Reading a minibinder interface, substitution by substitution

The starting design is a helical minibinder of 73 residues that rests its first and fourth helices against a metal-dependent HD superfamily phosphohydrolase from Alphaproteobacteria. All structures and binding effects described here come from computation, not from experiment.

Target sequence: MGFSYDRYSRMIANPVQNYWALIAGRHDADAFSVIDAAYREPQRRYHDWDHIVDLLTKLDALKALSVRPDLIAAAIFWHDAVYVTRDADGLLRPDAENVRASATLFERHSKFDATDAQAIHDLIMATANHLNARAPTEHYPGFSRDLDLFLDLDLSSLGASWSEFEQNLGRLRFEYAWVPEPLFCLGRLQMIDTFAAHGDALYRRNESRKLWSARAQQNLARAQEQLRRQVAQLASSA

Starting binder sequence: MESKMDIAIDFLLIRFKLVEAKKKGEVTEELLKEYNEAAQRLKDNGMSDFEEKADDHPVFQLYQYVQRKEEEV

Structure prediction before any mutation:
Amino acid sequence: MGFSYDRYSRMIANPVQNYWALIAGRHDADAFSVIDAAYREPQRRYHDWDHIVDLLTKLDALKALSVRPDLIAAAIFWHDAVYVTRDADGLLRPDAENVRASATLFERHSKFDATDAQAIHDLIMATANHLNARAPTEHYPGFSRDLDLFLDLDLSSLGASWSEFEQNLGRLRFEYAWVPEPLFCLGRLQMIDTFAAHGDALYRRNESRKLWSARAQQNLARAQEQLRRQVAQLASSA
Amino acid sequence: MESKMDIAIDFLLIRFKLVEAKKKGEVTEELLKEYNEAAQRLKDNGMSDFEEKADDHPVFQLYQYVQRKEEEV
Repeated sequence: MGFSYDRYSRMIANPVQNYWALIAGRHDADAFSVIDAAYREPQRRYHDWDHIVDLLTKLDALKALSVRPDLIAAAIFWHDAVYVTRDADGLLRPDAENVRASATLFERHSKFDATDAQAIHDLIMATANHLNARAPTEHYPGFSRDLDLFLDLDLSSLGASWSEFEQNLGRLRFEYAWVPEPLFCLGRLQMIDTFAAHGDALYRRNESRKLWSARAQQNLARAQEQLRRQVAQLASSA
Repeated sequence: MESKMDIAIDFLLIRFKLVEAKKKGEVTEELLKEYNEAAQRLKDNGMSDFEEKADDHPVFQLYQYVQRKEEEV
């Protein structure tokens, strides 16, 4: 009875099942159905299961760089579980409020011990500020390294092919379809300018920089140029 | 009759033109006049601090500011 390539391939191809199995016993019975409903919401285009699968796949490929891949996986599952661009009053919902609500939703369904739950909470909260977040507490030796890896994973799509990068911008445009086009373009340009200004510092881990930084800088520069032209065109008709 | 949102968007677009012209050394008197007129429209609508906020805040936070200003009517 030897090693089966099909079994190994199925484990790689289904990271949701594999990683949920590691953490399911530390959640209540409703937790997975809450997550599944969230990432199937009909208005989601970027912040859906494809995003979660992508991060889990990359975590699995890079898990030798992690101390607690089970806690990182938990943060991946929960970090976008609440994602609303427009609140009930018709106002823009800040990203930090979605992140905080996602962390709160995790806490409601968690059966992790207090230290691990706080570590997962702090990982989720860090996604409100990818560029500047720091570990507020070193919950275990190497927690700061795990936080850095998690934040790099969450920004890894910036280093995708241009075709995928461009598709992701369109997915985000759809989720923000209610925002006037000049505001969406200006806001997106502002964010892209901020990321581009960080250069190699966009990613925290050396391995992340090797994997994604060159392509991310190319994609950000290309998007900057395209968005600047688009905003200039909007400004000339003002 | 312009909404506060329209006034804010127009200001942001004109501010963008000014910033890009400044990078190129191409700021004209006409552009400065256009900017000053857009800034005056902010003042006329109770948003005189929006110019400074535009330097300090992400565009989407400014969107929420303007929405609140509309509700103060």

On the binder's first helix, Ile9, Leu13 and Phe16 cover a largely nonpolar target surface that includes Pro182, Leu183, Leu186, Val231 and Leu234, while Glu20 forms a salt bridge with the target's Arg228. On the fourth helix, Val59 and Tyr63 meet the target around Leu183, and Phe60, Gln64 and Gln67 lie along a target loop bearing Leu91 and Leu92. Every substitution is made in the binder, on the best design so far, called the incumbent.

What would you expect from changing aspartate 55 to lysine and proline 58 to lysine? Expect stronger binding, probably; this design becomes the incumbent. Position 55 has no lasting target contact either way, and loop position 58 still only grazes the target's Gln190. The binder's Phe60 gains contact with the target's Pro94. Added positive charge or a freer loop may help, but neither substitution can take the credit alone.

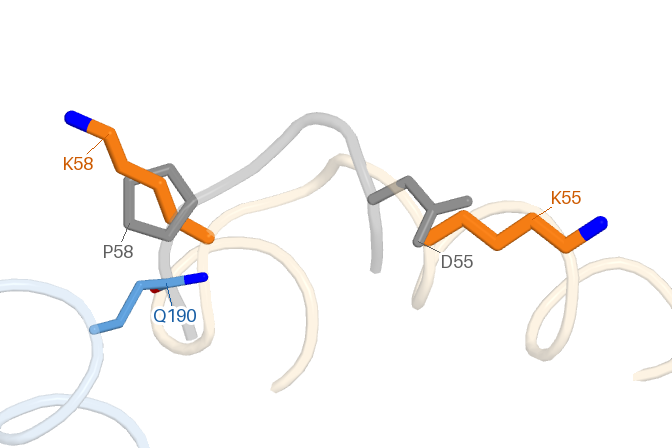
Aspartate 55 to lysine and proline 58 to lysine, with the target's Gln190; in close-ups, old side chains are gray, new ones orange and target residues blue. Dashes in these pictures mark polar contacts in a single prediction; the text counts only contacts that most of the models share.

What happens to affinity when valine 59 is changed to tryptophan? Predicted affinity holds steady, and the incumbent stays. The ring reaches the target's Leu92, Tyr176 and Val179 and keeps the backbone hydrogen bond to Gln190, but leaves Leu186. The binder's Ile9 and Tyr63 also give up some packing, so gains and losses may cancel.

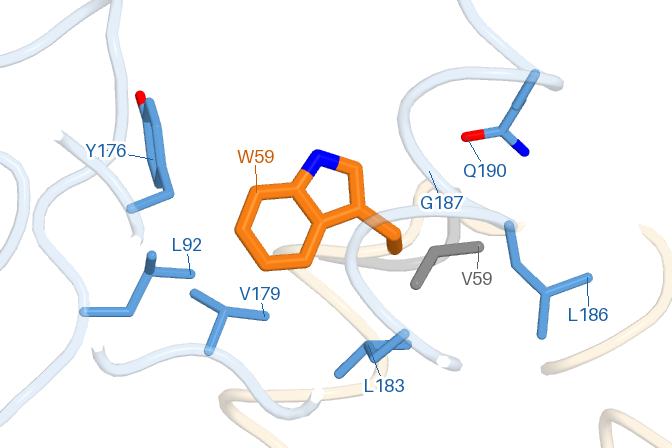
Valine 59 to tryptophan, with target residues including Leu92, Tyr176, Val179 and Leu183.

Would changing leucine 12 to valine and leucine 13 to aspartate destabilise the complex? Yes, it is predicted to be severely destabilised, and no reliable binding arrangement emerges. In the incumbent, Leu13 nestles against the target's Pro182, Leu234 and Ala235, while Leu12 skims Leu183 and Leu186. Burying a carboxylate there would be costly, though the valine may share the blame.

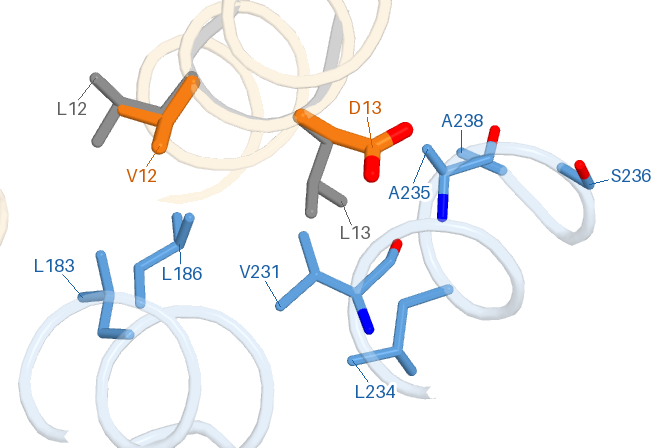
Leucine 12 to valine and leucine 13 to aspartate, overlaid on the earlier pose near the target's Leu183, Leu186, Leu234 and Ala235.

Should changing glutamate 20 to alanine make the design bind worse than the incumbent? No, it should bind about as well, and the incumbent stays. The salt bridge to the target's Arg228 disappears, but so does the close approach of the binder's Lys23 to that same positive charge. Losing an attraction and a repulsion together may leave little net effect.

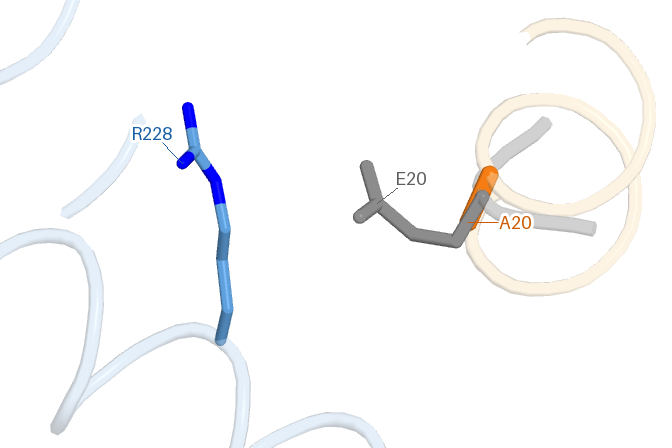
Glutamate 20 to alanine, beside the target's Arg228.

How does complex formation respond to changing isoleucine 9 to leucine and glutamate 20 to phenylalanine? It is predicted to be strongly disfavoured, with no dependable placement of the binder. Ile9 had fitted against the target's Pro180, Pro182 and Leu183. Since alanine is tolerated at 20, the lost salt bridge seems an insufficient explanation; the bulky ring, the differently branched leucine or both could be responsible.

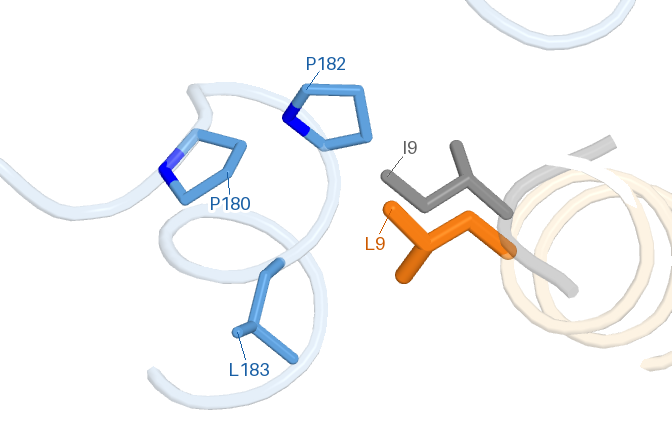
Isoleucine 9 to leucine, beside the target's Pro180, Pro182 and Leu183.

What would you expect from changing aspartate 10 to glycine and lysine 58 to arginine? Expect roughly unchanged binding, so neither is kept. Glycine gives up only a glancing contact with the target's Ala238, and arginine preserves both lysine's charge and its light touch on Gln190.

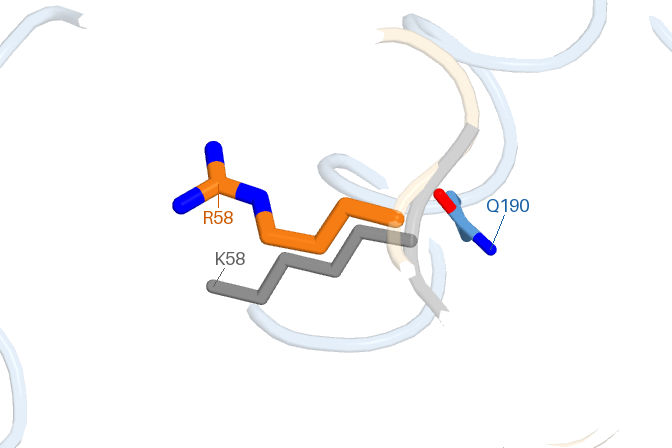
Lysine 58 to arginine, near the target's Gln190.

What happens to affinity when phenylalanine 60 is changed to serine? Predicted affinity rises, making this the incumbent. The ring had rested on the target's Leu92 and Pro94, whereas serine hardly reaches Leu92. The binder's Gln64 now settles against Pro94, suggesting that a small residue at 60 lets its neighbour fit the target loop better.

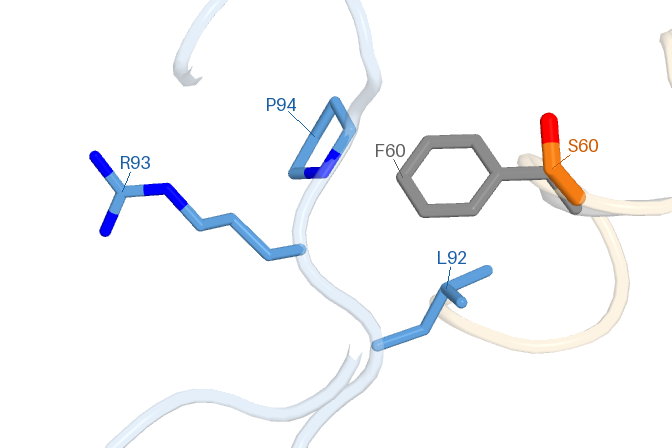
Phenylalanine 60 to serine, beside the target's Leu92, Arg93 and Pro94.

Would changing phenylalanine 16 to tyrosine destabilise the complex? No, stability likely stays the same, and the incumbent remains. Tyrosine keeps the target's Leu186 and Val231 and adds Leu189, but leaves Arg228 and Ala232. The binder's Glu20 and Lys23 both lose their interactions with Arg228, and its His57 loses a backbone hydrogen bond to the target's Gln190. Retaining an aromatic ring on the nonpolar patch may be enough.

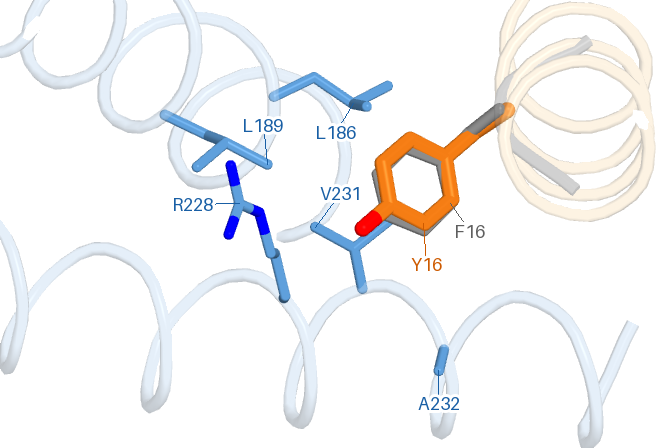
Phenylalanine 16 to tyrosine, among the target's Leu186, Leu189, Arg228, Val231 and Ala232.

Should changing leucine 12 to phenylalanine make the design bind worse than the incumbent? Yes, it is expected to bind far worse. The ring presses on the target's Leu183 and Leu186, which leucine only skimmed, but the binder's His57 loses its hydrogen bond and Gln64 leaves the target's Pro94. Extra bulk here may wedge the rest of the interface out of position.

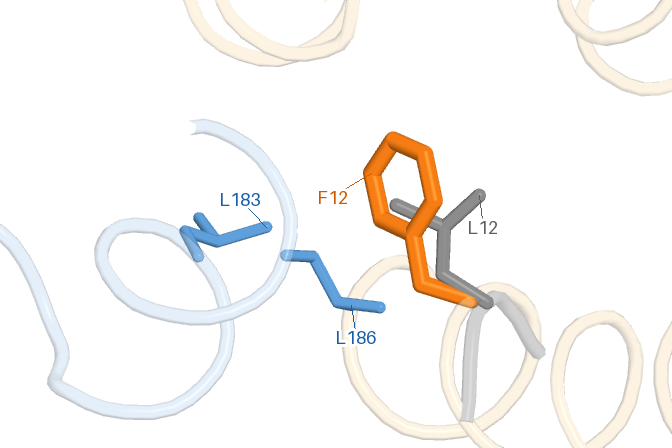
Leucine 12 to phenylalanine, beside the target's Leu183 and Leu186.

How does complex formation respond to changing lysine 58 to aspartate? It is predicted to be disfavoured. Both residues merely brush the target's Gln190, though the binder's His57 and Gln64 again lose their holds on Gln190 and Pro94. With arginine tolerated earlier, this suggests a preference for positive over negative charge, although no direct charge partner is evident.

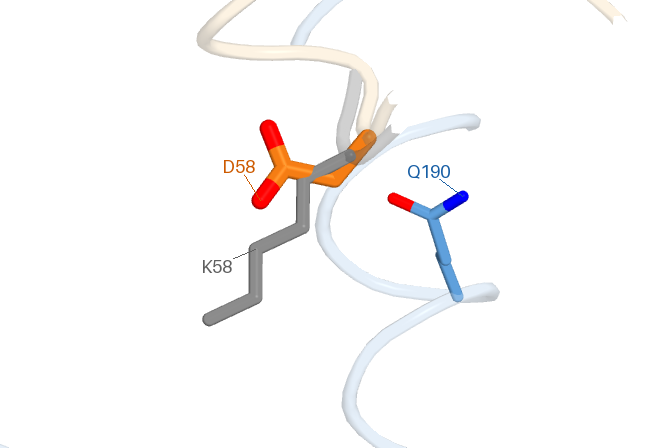
Lysine 58 to aspartate, near the target's Gln190.

What would you expect from changing serine 60 to leucine? Expect weaker binding, likely. Leucine restores packing against the target's Leu92, but the binder's Gln64 parts from Pro94 and its Tyr63 from Val179. Like phenylalanine, a large nonpolar residue here seems to make its own contact at a neighbour's expense.

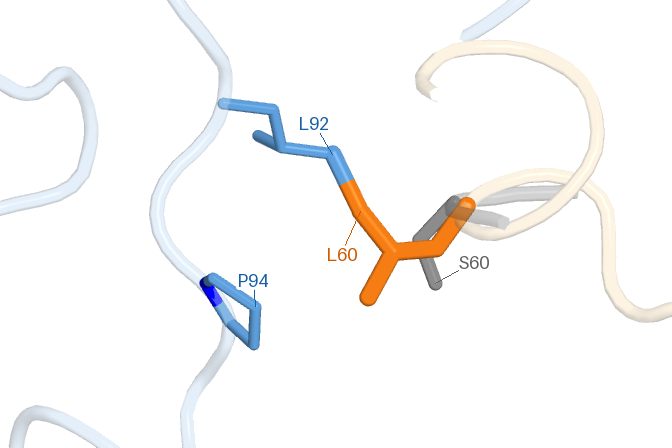
Serine 60 to leucine, beside the target's Leu92 and Pro94.

What happens to affinity when phenylalanine 16 is changed to tryptophan and histidine 57 to glutamine? Predicted affinity holds steady, and neither is kept. Tryptophan covers the same target patch as phenylalanine, plus Leu189, while glutamine trades the backbone hydrogen bond to the target's Gln190 for a faint contact. Position 16 appears to accept various aromatics, though the two effects could offset each other.

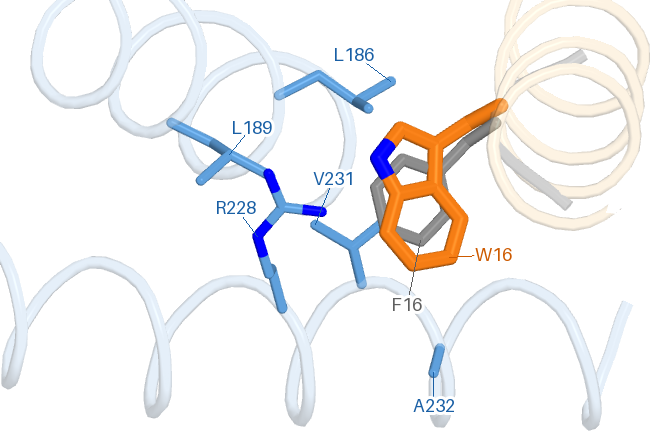
Phenylalanine 16 to tryptophan, among the target's Leu186, Leu189, Arg228, Val231 and Ala232.

Would changing leucine 12 to arginine and glutamate 71 to arginine destabilise the complex? Yes, it is predicted to be greatly destabilised. Arg12 grazes only the target's Leu186, and Arg71 loses glutamate's slight contact with Leu91. The binder's His57, Tyr63 and Gln64 all shed contacts, although Ser60 closes on the target's Leu92. A long, charged side chain beside target leucines is the likelier culprit, but this pair cannot establish that.

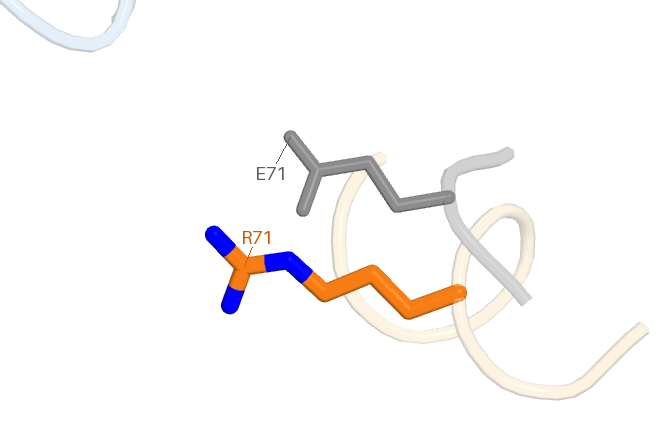
Glutamate 71 to arginine, with the old binder overlaid on the new pose and no target residue near enough to draw.

Should changing valine 59 to leucine make the design bind worse than the incumbent? Yes, it is expected to bind much worse. Leucine keeps the target's Leu183 but loses Leu186, Gly187 and the backbone hydrogen bond to Gln190. The binder shifts: its Lys58 and Leu62 find new contacts, while Ile9, Leu13 and Phe16 each lose packing. Since tryptophan was tolerated, shape probably matters more than size.

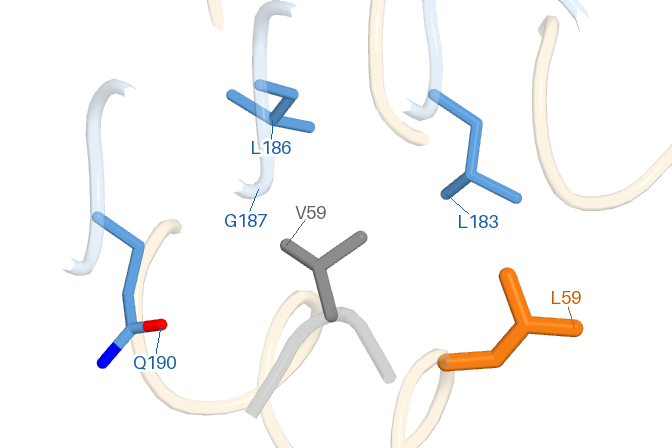
Valine 59 to leucine, with the target's Leu183, Leu186, Gly187 and Gln190.

How does complex formation respond to changing isoleucine 9 to valine and glutamate 71 to tyrosine? It is predicted to be essentially unaffected, so the incumbent stays. Valine retains the target's Pro182 and Leu183 but falls short of Pro180, and the binder's Gln64 leaves Pro94. Tyrosine lies against the target's Leu91 and hydrogen-bonds to the backbone of Asp89, perhaps compensating.

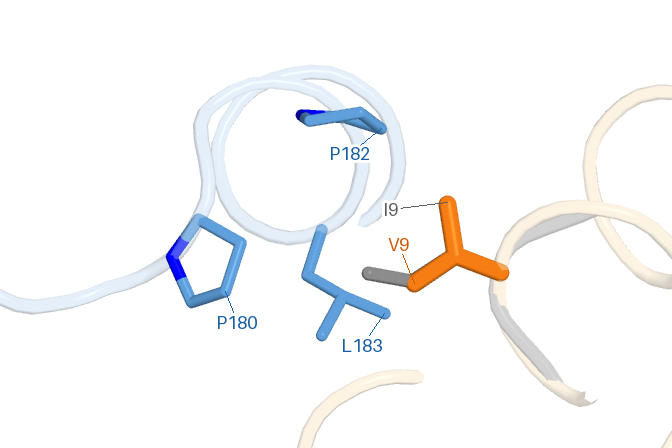
Isoleucine 9 to valine, beside the target's Pro180, Pro182 and Leu183.

What would you expect from changing glutamine 64 to arginine? Expect stronger binding, probably; this design becomes the incumbent. Arginine still lies against the target's Leu92 and Pro94 but gives up glutamine's hydrogen bond to the Leu92 backbone. The contacts do not explain the gain, though the longer side chain or its charge may suit this loop.

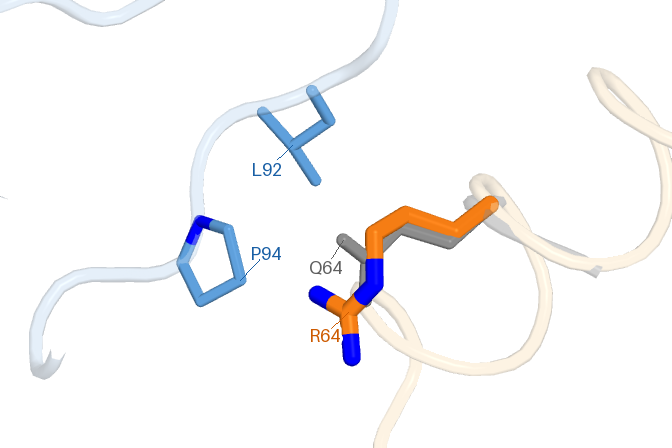
Glutamine 64 to arginine, beside the target's Leu92 and Pro94.

What happens to affinity when serine 48 is changed to glycine? Predicted affinity holds steady, and the incumbent stays. Neither residue at this binder loop position makes a lasting contact with the target, so there is probably little to gain or lose.

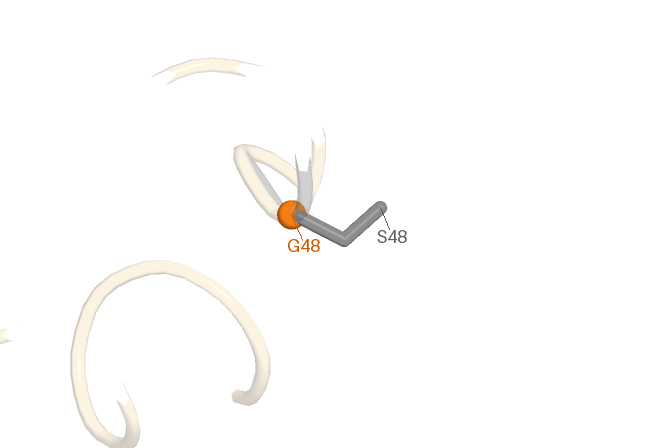
Serine 48 to glycine, with no target residue near enough to draw.

The best design overall carries Lys55, Lys58, Ser60 and Arg64. It is predicted to bind far better than the starting design, with a confidently modelled interface in which its Gln67 also hydrogen-bonds to the target backbone at Gly90 and Leu92.

Final binder sequence: MESKMDIAIDFLLIRFKLVEAKKKGEVTEELLKEYNEAAQRLKDNGMSDFEEKAKDHKVSQLYRYVQRKEEEV

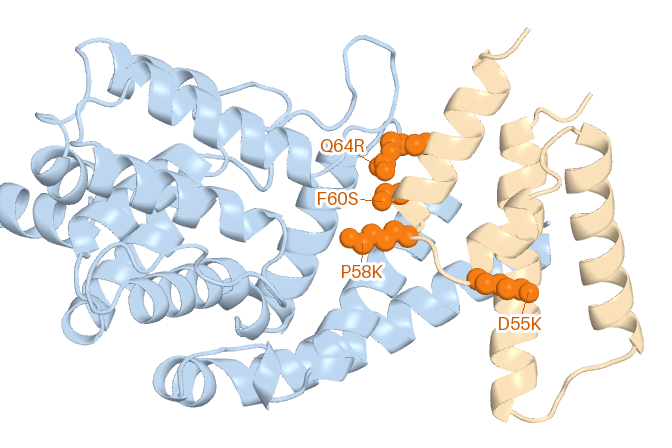
The final complex, with the target pale blue, the binder pale orange and side chains that differ from the start as orange spheres.

Against the target's nonpolar helical surface, the predictions favor a branched aliphatic residue at binder position 9 (isoleucine, or perhaps valine), leucines at 12 and 13, an aromatic at 16 and valine at 59, where tryptophan is also tolerated. Tyr63, never varied, links that surface to the target's Leu92 loop. Along the loop they favor a small residue at 60 and arginine at 64, alongside the unchanged Gln67. Positive charge appears to suit 58, while the Glu20 salt bridge looks dispensable.

The predictions argue against phenylalanine at 12, aspartate at 58, leucine at 59 and bulky nonpolar residues at 60. Charged residues at 12 or 13, and leucine at 9 with phenylalanine at 20, also look risky, though that evidence comes only from paired substitutions. Overall, they favor side chains that fit without displacing their neighbours over those that simply add contact.